# Fitting an antibody to a helix and loop of KlcA

An arginine near the end of a helix meets both chains of the starting antibody, pairing with acidic side chains from VH and resting against nonpolar ones from VL. It belongs to the target, the antirestriction protein KlcA of Escherichia coli. All structures and binding effects here are computed, and none is measured.

Target: MNTQDQPVTASLVAEAQRLDFLPTYFGPRLMMRGEALVYAWLRRLCERYNGAYWHYYTLSDGGFYLAPDLAERLEIEVDGNGFRGELSADAAGIVATLFALGQLAAEIAGTDAADALIDRYHFLRGFAAGHPEAAAIYRAID

Starting Fv: VH: QVQLVQSGAEVKKPGASVKVSCKASGYTLTDYSMNWVRQAPGQGLEWMGEIRRRSGITYYDEKFQGRVTMTRDTSISTAYMELSRLRSDDTAVYYCARSNGRWEDSYDYWGQGTTVTVSS VL: DIQMTQSPSFLSASVGDRVTITCRASQSVNSQLAWYQQKPEKAPKRLIYKASKLQSGVPSRFSGSGSGTEFTLTISSLQPEDFATYYCQQGFMPPFTFGQGTKLEIK

The two are predicted to dock like this:
């Protein structure tokens, strides 16, 4: 007897709905810090990152991520686990968002807001399992 | 032996520009990021910006955006910082400082400093 | 911007004393924290990086600890050459800010 989960899908946030995205997922008090952490993590992970327009994605299970609008593959280097590899901009955004969520949740540990961020983290991590670059994503965040 | 040697002291009038050089030896300039940090008389240390090791991408503190340009000439292993539209509160010692830029954004080697005096 | 605040700003101590200087970040910098020593009219010298790693050539009486927002530099037995100004600096995200400094003077 098996319960089969529905596939988690990502939806690009349309221009008209962008203003609500960060307050919805990070909360109004944390949205500026959360967004800044995502950008800081990509800067740390990717030598050649020099800013970009960022797409917002909602996940059907309540997760979310941000990804830079870049066509080239990005070389990602992770200090803690020694990962070095190329990722699409979409996959690199997922990695940066996961690091940002983990850090932010730790900063506010023990609060209801932290529990919400931990849920967002696990939703996104689960979505990454079905991503075409799943193996590289999981090695980067290990 | 890693060494960073900076150009000599400068005296400037308000409104002028200054370009400080930092010649690197004992390593390949593009293997490390170069940072510029200043110290006003009797004050602490203030980061101005960096030029990243492989890419040469620059990041500037917002305070200096529009007035500072950081460059390098790898053929002579020299980094440069140019600060324009100088004012009296730009009087400081200016340091170049090397960082790994990959795993560590702190500065293992520093130039000797260049005193820039801006007087009206 | 991440503000770095050192405590104390001024410290008077004797040779042989154990000295502790603290540095607090306004936001987490993980372990990306360095300590510098600066003597008058000299460039700063890195003592500690990544919060606790001793720079090559720095005496073992210097040590660093902490993570997140609170960090400590300790000098276990103060020597005459240790009287200087000490700075912490975060290397997590630009702008890479310094603490205001701690001046350590002879008592």
């Amino acid at each position: 007897m098996n319960t089969q989960d529905q596939p988690v899908t990502a939806s690009l946030v349309a221009e008209a709905q962008r203003l609500d995205f960060l307050p919805t997922y990070f909360g109004p008090r944390l949205m500026m810090r959360g967004e800044a952490l995502v950008y800081a993590w990509l800067r740390r992970l990717c030598e050649r990152y020099n800013g970009a327009y960022w797409h917002y994605y909602t996940l059907s299970d309540g997760g979310f991520y941000l990804a830079p609008d870049l066509a080239e593959r990005l070389e990602i280097e992770v200090d803690g686990n020694g990962f070095r590899g190329e990722l699409s901009a979409d996959a690199a955004g997922i990695v940066a968002t996961l690091f940002a969520l983990g850090q932010l949740a730790a900063e506010i540990a023990g609060t209801d807001a932290a529990d919400a961020l931990i849920d967002r983290y696990h939703f996104l991590r689960g979505f990454a399992a079905g991503h075409p670059e799943a193996a590289a994503i999981y090695r980067a965040i290990d | 032996q890693v060494q960073l040697v900076q150009s000599g002291a400068e005296v400037k009038k308000p409104g002028a520009s200054v370009k400080v050089s930092c010649k690197a030896s004992g390593y390949t300039l593009t293997d490390y990021s170069m940072n510029w940090v200043r110290q006003a008389p009797g004050q602490g240390l203030e980061w101005m910006g960096e030029i990243r090791r492989r890419s040469g991408i620059t990041y500037y503190d917002e305070k200096f955006q529009g007035r500072v340009t950081m460059t390098r000439d790898t053929s002579i292993s020299t980094a440069y910082m140019e600060l324009s539209r100088l004012r009296s509160d730009d009087t400081a010692v200016y340091y170049c400082a090397r960082s790994n830029g990959r795993w560590e954004d702190s500065y293992d080697y520093w130039g000797q400093g260049t005193t820039v005096t801006v007087s009206s | 911007d991440i503000q770095m605040t050192q405590s104390p700003s001024f410290l008077s101590a004797s040779v042989g004393d154990r000295v502790t200087i603290t540095c607090r970040a306004s936001q987490s910098v993980n372990s990306q924290l360095a300590w510098y020593q600066q003597k008058p009219e000299k460039a700063p010298k890195r003592l500690i990086y990544k919060a606790s790693k001793l720079q090559s050539g720095v005496p073992s009486r210097f040590s660093g600890s902490g993570s997140g927002t609170e960090f400590t530099l300790t000098i276990s037995s103060l020597q005459p050459e240790d009287f200087a100004t000490y700075y912490c600096q975060q290397g997590f995200m630009p702008p890479f800010t310094f603490g205001q400094g701690t001046k350590l003077e002879i008592k």

Numbering is sequential along each chain. Antibody residues are marked VH or VL; unmarked ones, like that arginine, Arg43, are the target's.

## The VH loops around Arg43 and Glu47

Round 1. What do VH Arg52Lys and VL Asn30Ile do together?

Prediction: The pair underperforms the start by a wide margin in silico. VH Arg52, in CDR-H2, hydrogen bonds to the backbone of Arg43, Cys46 and Glu47, while VL Asn30 grazes Trp41 and Gln103. The variant cannot be placed reliably, and neither edit can be blamed alone.

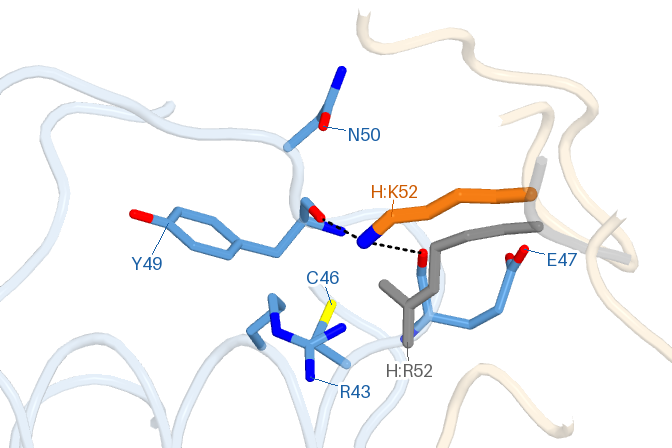
VH Arg52Lys near Arg43, Cys46 and Glu47, with the old side chain gray, the new one orange and target residues blue. Here and below, any dashes link polar atoms that lie close in one sampled model; some don't hold up in repeat predictions, and the text doesn't count them.

Round 2. How does a longer acid in CDR-H3, VH Asp105Glu, fare?

Prediction: Predicted affinity falls, so the start is retained. The aspartate forms a salt bridge with Arg43. Glutamate keeps the charge, but yields no dependable structure to explain the loss.

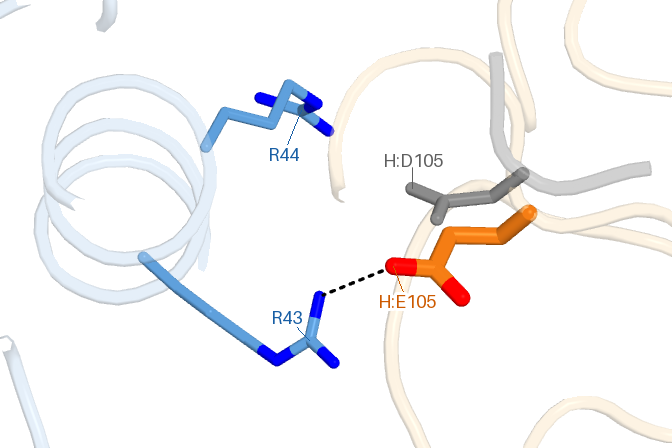
VH Asp105Glu beside Arg43 and Arg44.

Round 3. What about VH Arg53Lys with VL Pro94Val?

Prediction: The pair is computed to be favorable and is carried forward. VH position 53 gives up salt bridges with Glu47 and Glu77, while VL Val94 lies against Arg43 as proline did. Elsewhere, VH Arg102 gains hydrogen bonds to the backbone of Arg43 and Arg44, so a local rearrangement may outweigh the lost bridges.

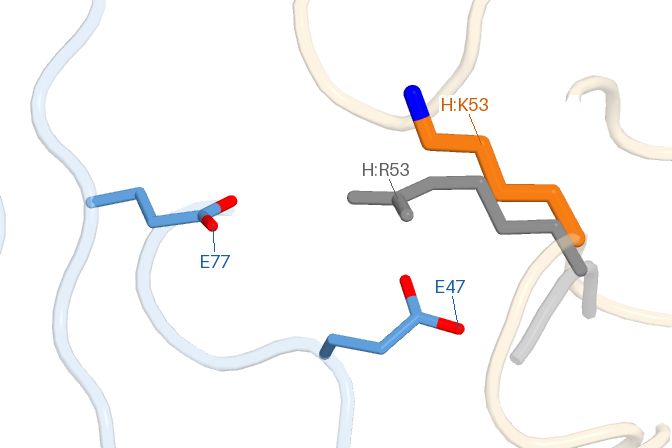
VH Arg53Lys with Glu47 and Glu77.

## CDR-H3 and the VL loops along the helices

Round 4. What follows from VH Arg102Asn and VL Gln32Glu?

Prediction: The edits are predicted to stabilize the complex, and both stay. VH Arg102 bonds to the helix backbone and bridges to Glu47 and Glu77, whereas asparagine only brushes Glu77. VL Glu32, however, forms a salt bridge with Arg44 where glutamine had no lasting contact. That new charge pair may contribute, though its share is not isolated.

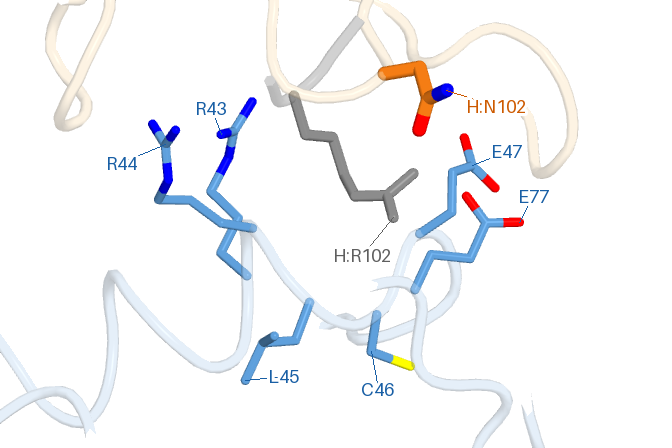
VH Arg102Asn near Arg44, Glu47 and Glu77.

Round 5. Does an aromatic ring, VL Glu32Tyr, change matters?

Prediction: Predicted affinity is about level, and glutamate stays. Tyrosine still lies against Arg44 but loses the salt bridge, while VH Arg52 and VH Asn102 gain hydrogen bonds. The bridge therefore seems replaceable.

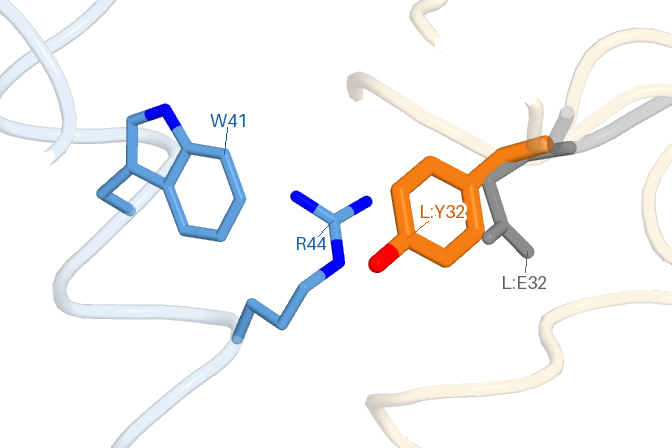
VL Glu32Tyr beside Trp41 and Arg44.

Round 6. What is the effect of VL Phe92Gln in CDR-L3?

Prediction: It is predicted to impair binding severely and is dropped. Phenylalanine sits against Leu37 and Arg44. With glutamine the antibody docks differently, and this residue bonds to the backbone of Glu86 instead. A polar amide probably cannot replace the ring on that nonpolar surface.

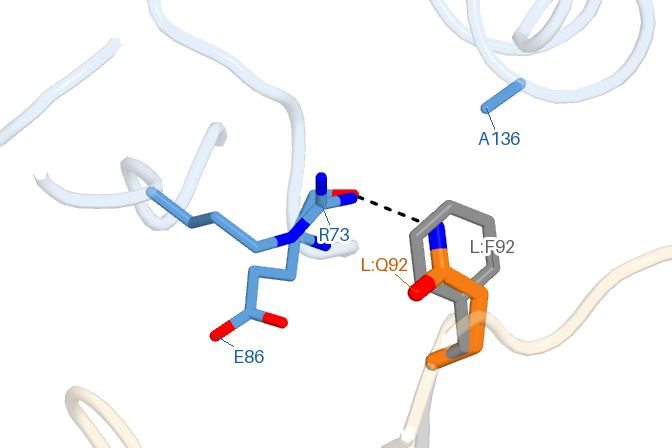
VL Phe92Gln with Arg73, Glu86 and Ala136, the earlier binder overlaid.

Round 7. How does VH Asp105Glu fare on the current background?

Prediction: It now outperforms the best design so far in silico and is kept. The salt bridge to Arg43 disappears in this model, while VH Asn102 gains a bond to that residue's backbone and VH Arg52 trades the backbone of Cys46 for that of Tyr49. These contacts do not clearly explain the gain, but the contrast with round 2 shows that context matters.

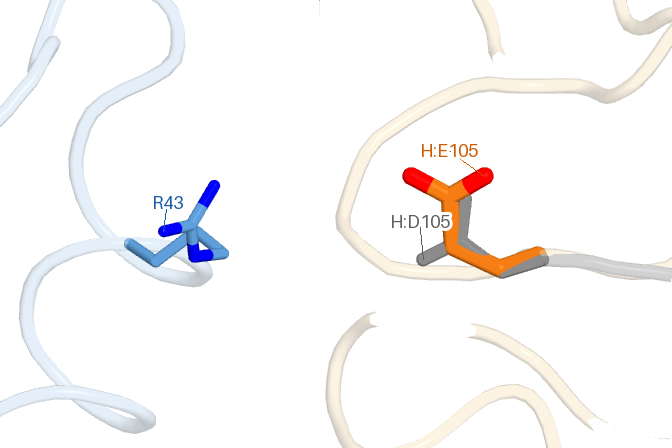
VH Asp105Glu with Arg43.

Round 8. What happens with VH Lys53Arg plus VL Asn30Ile?

Prediction: The combination is computed to be unfavorable and is set aside. VH position 53 loses its backbone hydrogen bond to Glu47. VL position 30 exchanges a hydrogen bond to Gln103 for packing against Trp41 and Gln103. VH Arg54 gains salt bridges, but these apparently do not repay the losses.

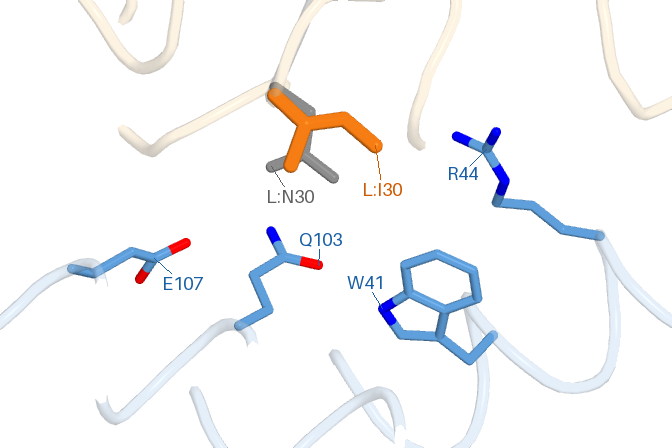
VL Asn30Ile near Trp41 and Gln103.

Round 9. What if VH Asn102Arg and VL Val94Pro restore the starting residues?

Prediction: Predicted affinity falls steeply, and neither edit is kept. Arginine regains its bridges to Glu47 and Glu77, and proline touches Arg43 as valine did. Meanwhile the backbones of VH Lys53 and VH Arg54 lose their bonds to Glu47. The arginine may compete with CDR-H2 for that glutamate.

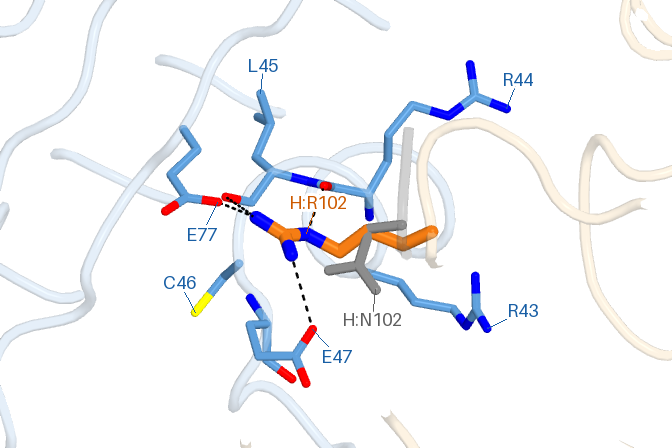
VH Asn102Arg with Arg44, Glu47 and Glu77.

## CDR-H2, the Glu47 loop and the edges of the site

Round 10. How do VH Arg52Lys and VH Arg54Asp behave together?

Prediction: They are predicted to destabilize the complex greatly and are discarded. Beforehand, VH Arg52 bonds to the backbone of Glu47 and Tyr49, and VH Arg54 lies near the like charge of Arg84. Aspartate could in principle ease that repulsion, but no trustworthy arrangement emerges.

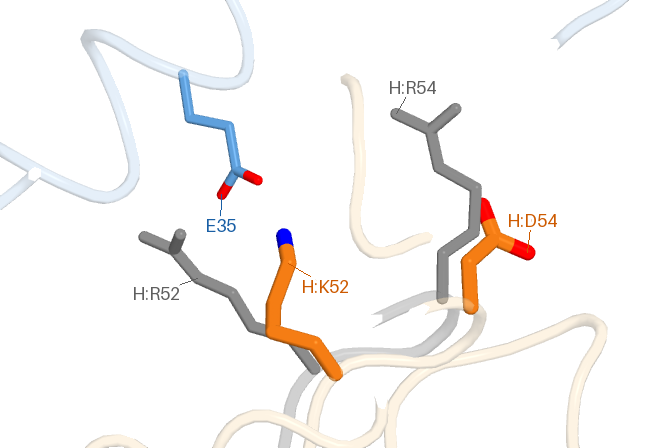
VH Arg52Lys and VH Arg54Asp with Glu35, the earlier binder overlaid.

Round 11. What comes of adding charges through VH Ser55Lys and VL Gln27Glu?

Prediction: The variant underperforms badly in silico and is dropped. VH Ser55 hydrogen bonds to Glu47 and touches Arg48, while VL Gln27 bonds to Arg33. Each new charge looks complementary to its bonding partner, yet the docking becomes uncertain. Lysine might be too bulky or too near Arg48, but the edits are not separated.

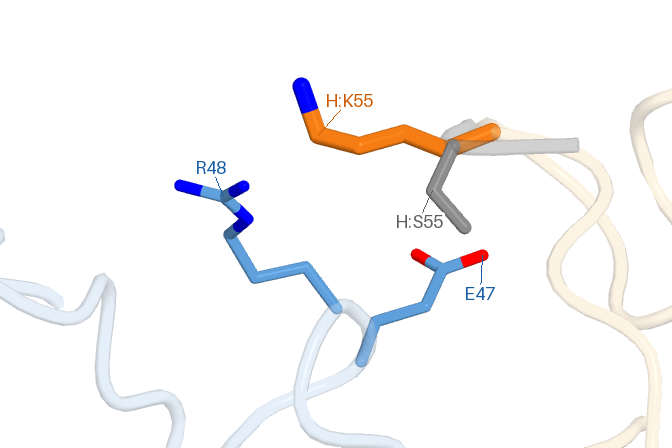
VH Ser55Lys beside Glu47 and Arg48.

Round 12. What does shortening side chains with VH Ile57Val and VH Glu104Asp do?

Prediction: Predicted affinity rises slightly, and both edits are adopted. Valine covers Arg48 and Asn50 as isoleucine did, and neither acid at VH position 104 holds a steady contact. VH Arg54 gains a salt bridge with Glu77, so the small benefit may be indirect.

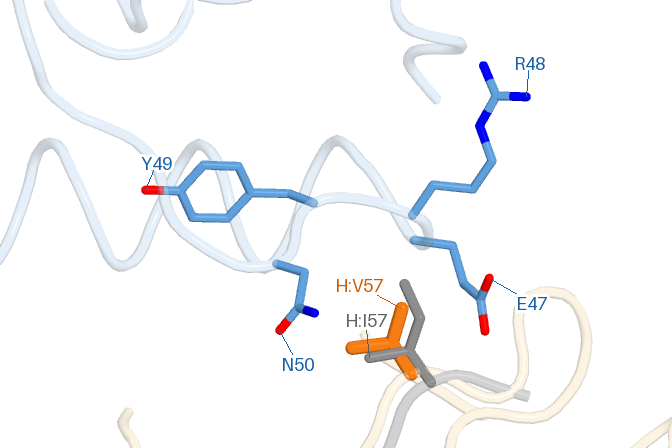
VH Ile57Val next to Arg48 and Asn50.

Round 13. Where do VH Asn102Arg and VL Asn30Ile lead?

Prediction: They are computed to be highly unfavorable, so both asparagines remain. VH Asn102 bonds to the backbone of Arg44, and VL Asn30 bonds to Gln103, which an isoleucine side chain cannot do. The variant's placement is too doubtful to reveal new contacts.

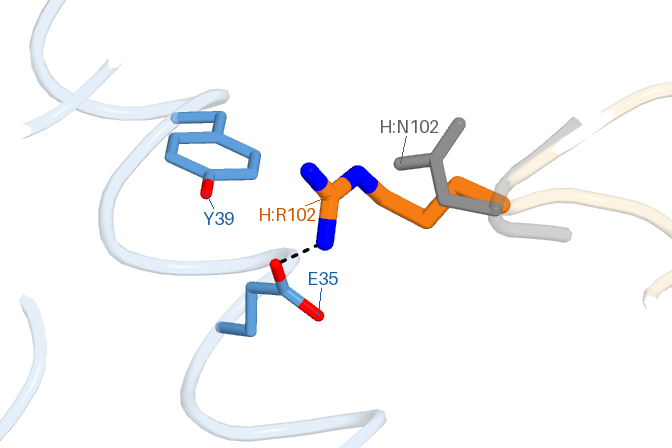
VH Asn102Arg with Glu35 and Tyr39, the earlier binder overlaid.

Round 14. And VH Arg52Lys with VL Asn30Leu?

Prediction: This pair is predicted to impair binding sharply and is not kept. Lysine still touches Glu47 but lacks arginine's bonds to the target backbone. Leucine swaps the Gln103 hydrogen bond for packing against Leu37 and Gln103. The antibody shifts, and new salt bridges from VH Lys53 and VH Arg54 seem unable to compensate.

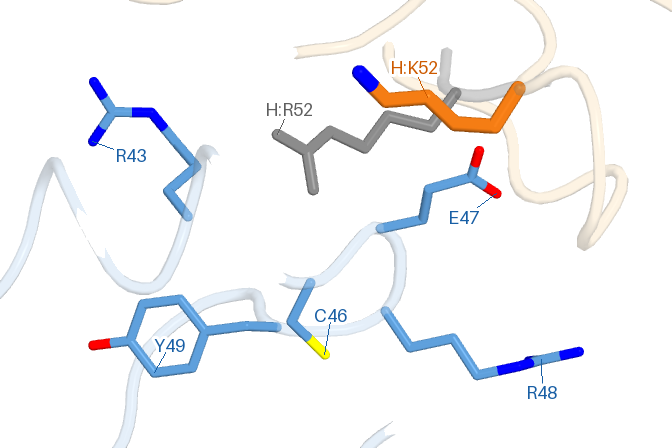
VH Arg52Lys near Arg43, Cys46 and Glu47.

Round 15. What results from VH Lys53Arg and VH Val57Ile?

Prediction: In silico, the result far underperforms the best design so far, which stands. Arginine bridges to Glu77 in place of the backbone bond to Glu47, and isoleucine keeps valine's contacts. Across the interface, VL Glu32 loses its bridge to Arg44. These modest changes do not fully explain so large a drop.

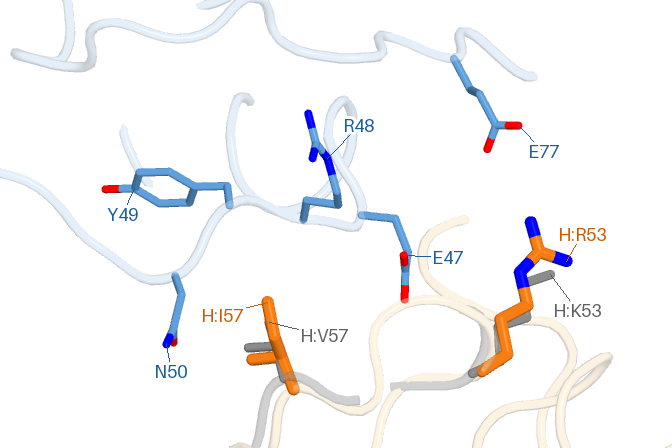
VH Val57Ile and VH Lys53Arg with Glu47, Arg48, Asn50 and Glu77.

Round 16. What does VH Arg52Lys do alone?

Prediction: It is predicted to destabilize the complex strongly, so arginine stays. Lysine bonds to Asn50 and the backbone of Glu47, but loses Arg43 and Cys46, and the antibody sits differently. With the edit isolated, charge alone looks insufficient. Arginine's flat guanidinium group can probably span backbone carbonyls that lysine's amine cannot.

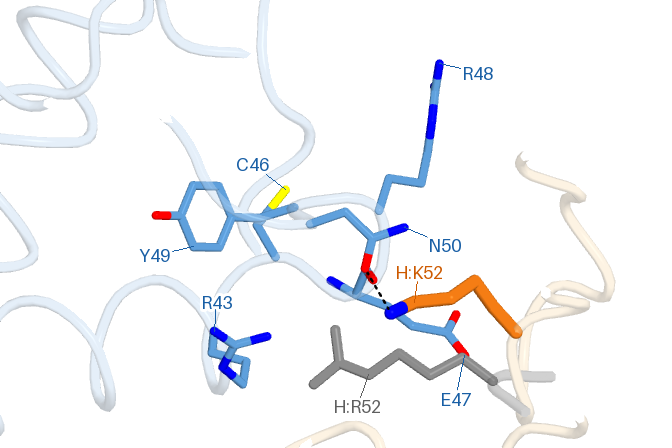
VH Arg52Lys among Arg43, Cys46, Glu47 and Asn50.

Round 17. How do VH Arg54Asn and VH Tyr59Gly fare?

Prediction: Predicted affinity falls a long way, and both edits are rejected. VH Arg54 contacts Glu47 and bridges to Glu77, while VH Tyr59 leans on Arg43 and bonds to the backbone of Tyr49. Removing both the charge and the ring plausibly undermines CDR-H2, though there is no credible new structure to inspect.

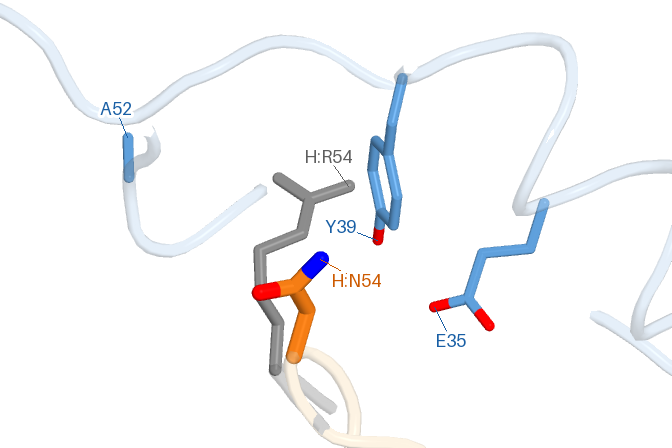
VH Arg54Asn with Glu35, Tyr39 and Ala52 of the target, the earlier binder overlaid.

## The whole interface

The overall best is the design from round 12, which far outperforms the start in silico and has a confidently modelled interface. It carries VH Arg53Lys, Ile57Val, Arg102Asn, Glu104Asp and Asp105Glu, plus VL Gln32Glu and Pro94Val.

Final Fv: VH: QVQLVQSGAEVKKPGASVKVSCKASGYTLTDYSMNWVRQAPGQGLEWMGEIRKRSGVTYYDEKFQGRVTMTRDTSISTAYMELSRLRSDDTAVYYCARSNGNWDESYDYWGQGTTVTVSS VL: DIQMTQSPSFLSASVGDRVTITCRASQSVNSELAWYQQKPEKAPKRLIYKASKLQSGVPSRFSGSGSGTEFTLTISSLQPEDFATYYCQQGFMVPFTFGQGTKLEIK

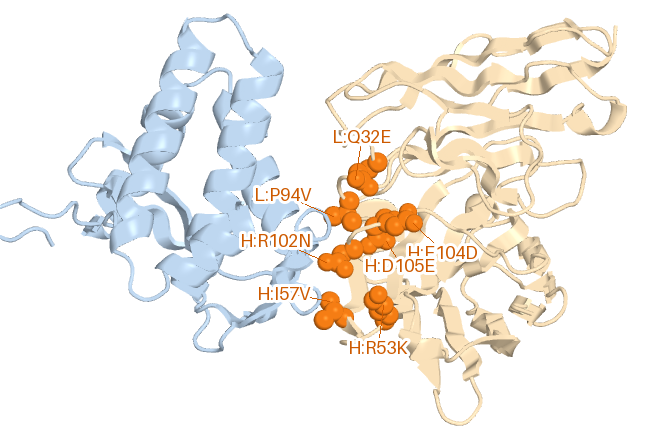
The final complex, with the target pale blue, the binder pale orange and side chains that differ from the start as orange spheres.

The predictions most clearly favor arginine at VH 52, bonding to the backbone where the helix ends, and a nonpolar ring at VL 92, against Leu37 and Arg44. Single edits support both choices.

Around Arg43, the favored model places acids at VH 50 and 105 and tyrosine at VH 59. Arg44 accepts glutamate or tyrosine at VL 32. It also meets VH Trp103, which is never edited but packs broadly, reaching Trp41 and Asp79. Glu47 is held by the backbone of VH 53 to 55 and a small hydroxyl side chain at VH 55.

On the weaker evidence of paired edits, the predictions favor VH Lys53, VH Arg54, VH Val57, VH Asn102, VL Asn30 and VL Val94. They argue against lysine at VH 52 and glutamine at VL 92 and, more tentatively, against arginine at VH 53 or 102 and greasy residues at VL 30. Overall, they favor preserving the hydrogen bonds around Glu47 over adding salt bridges at their expense.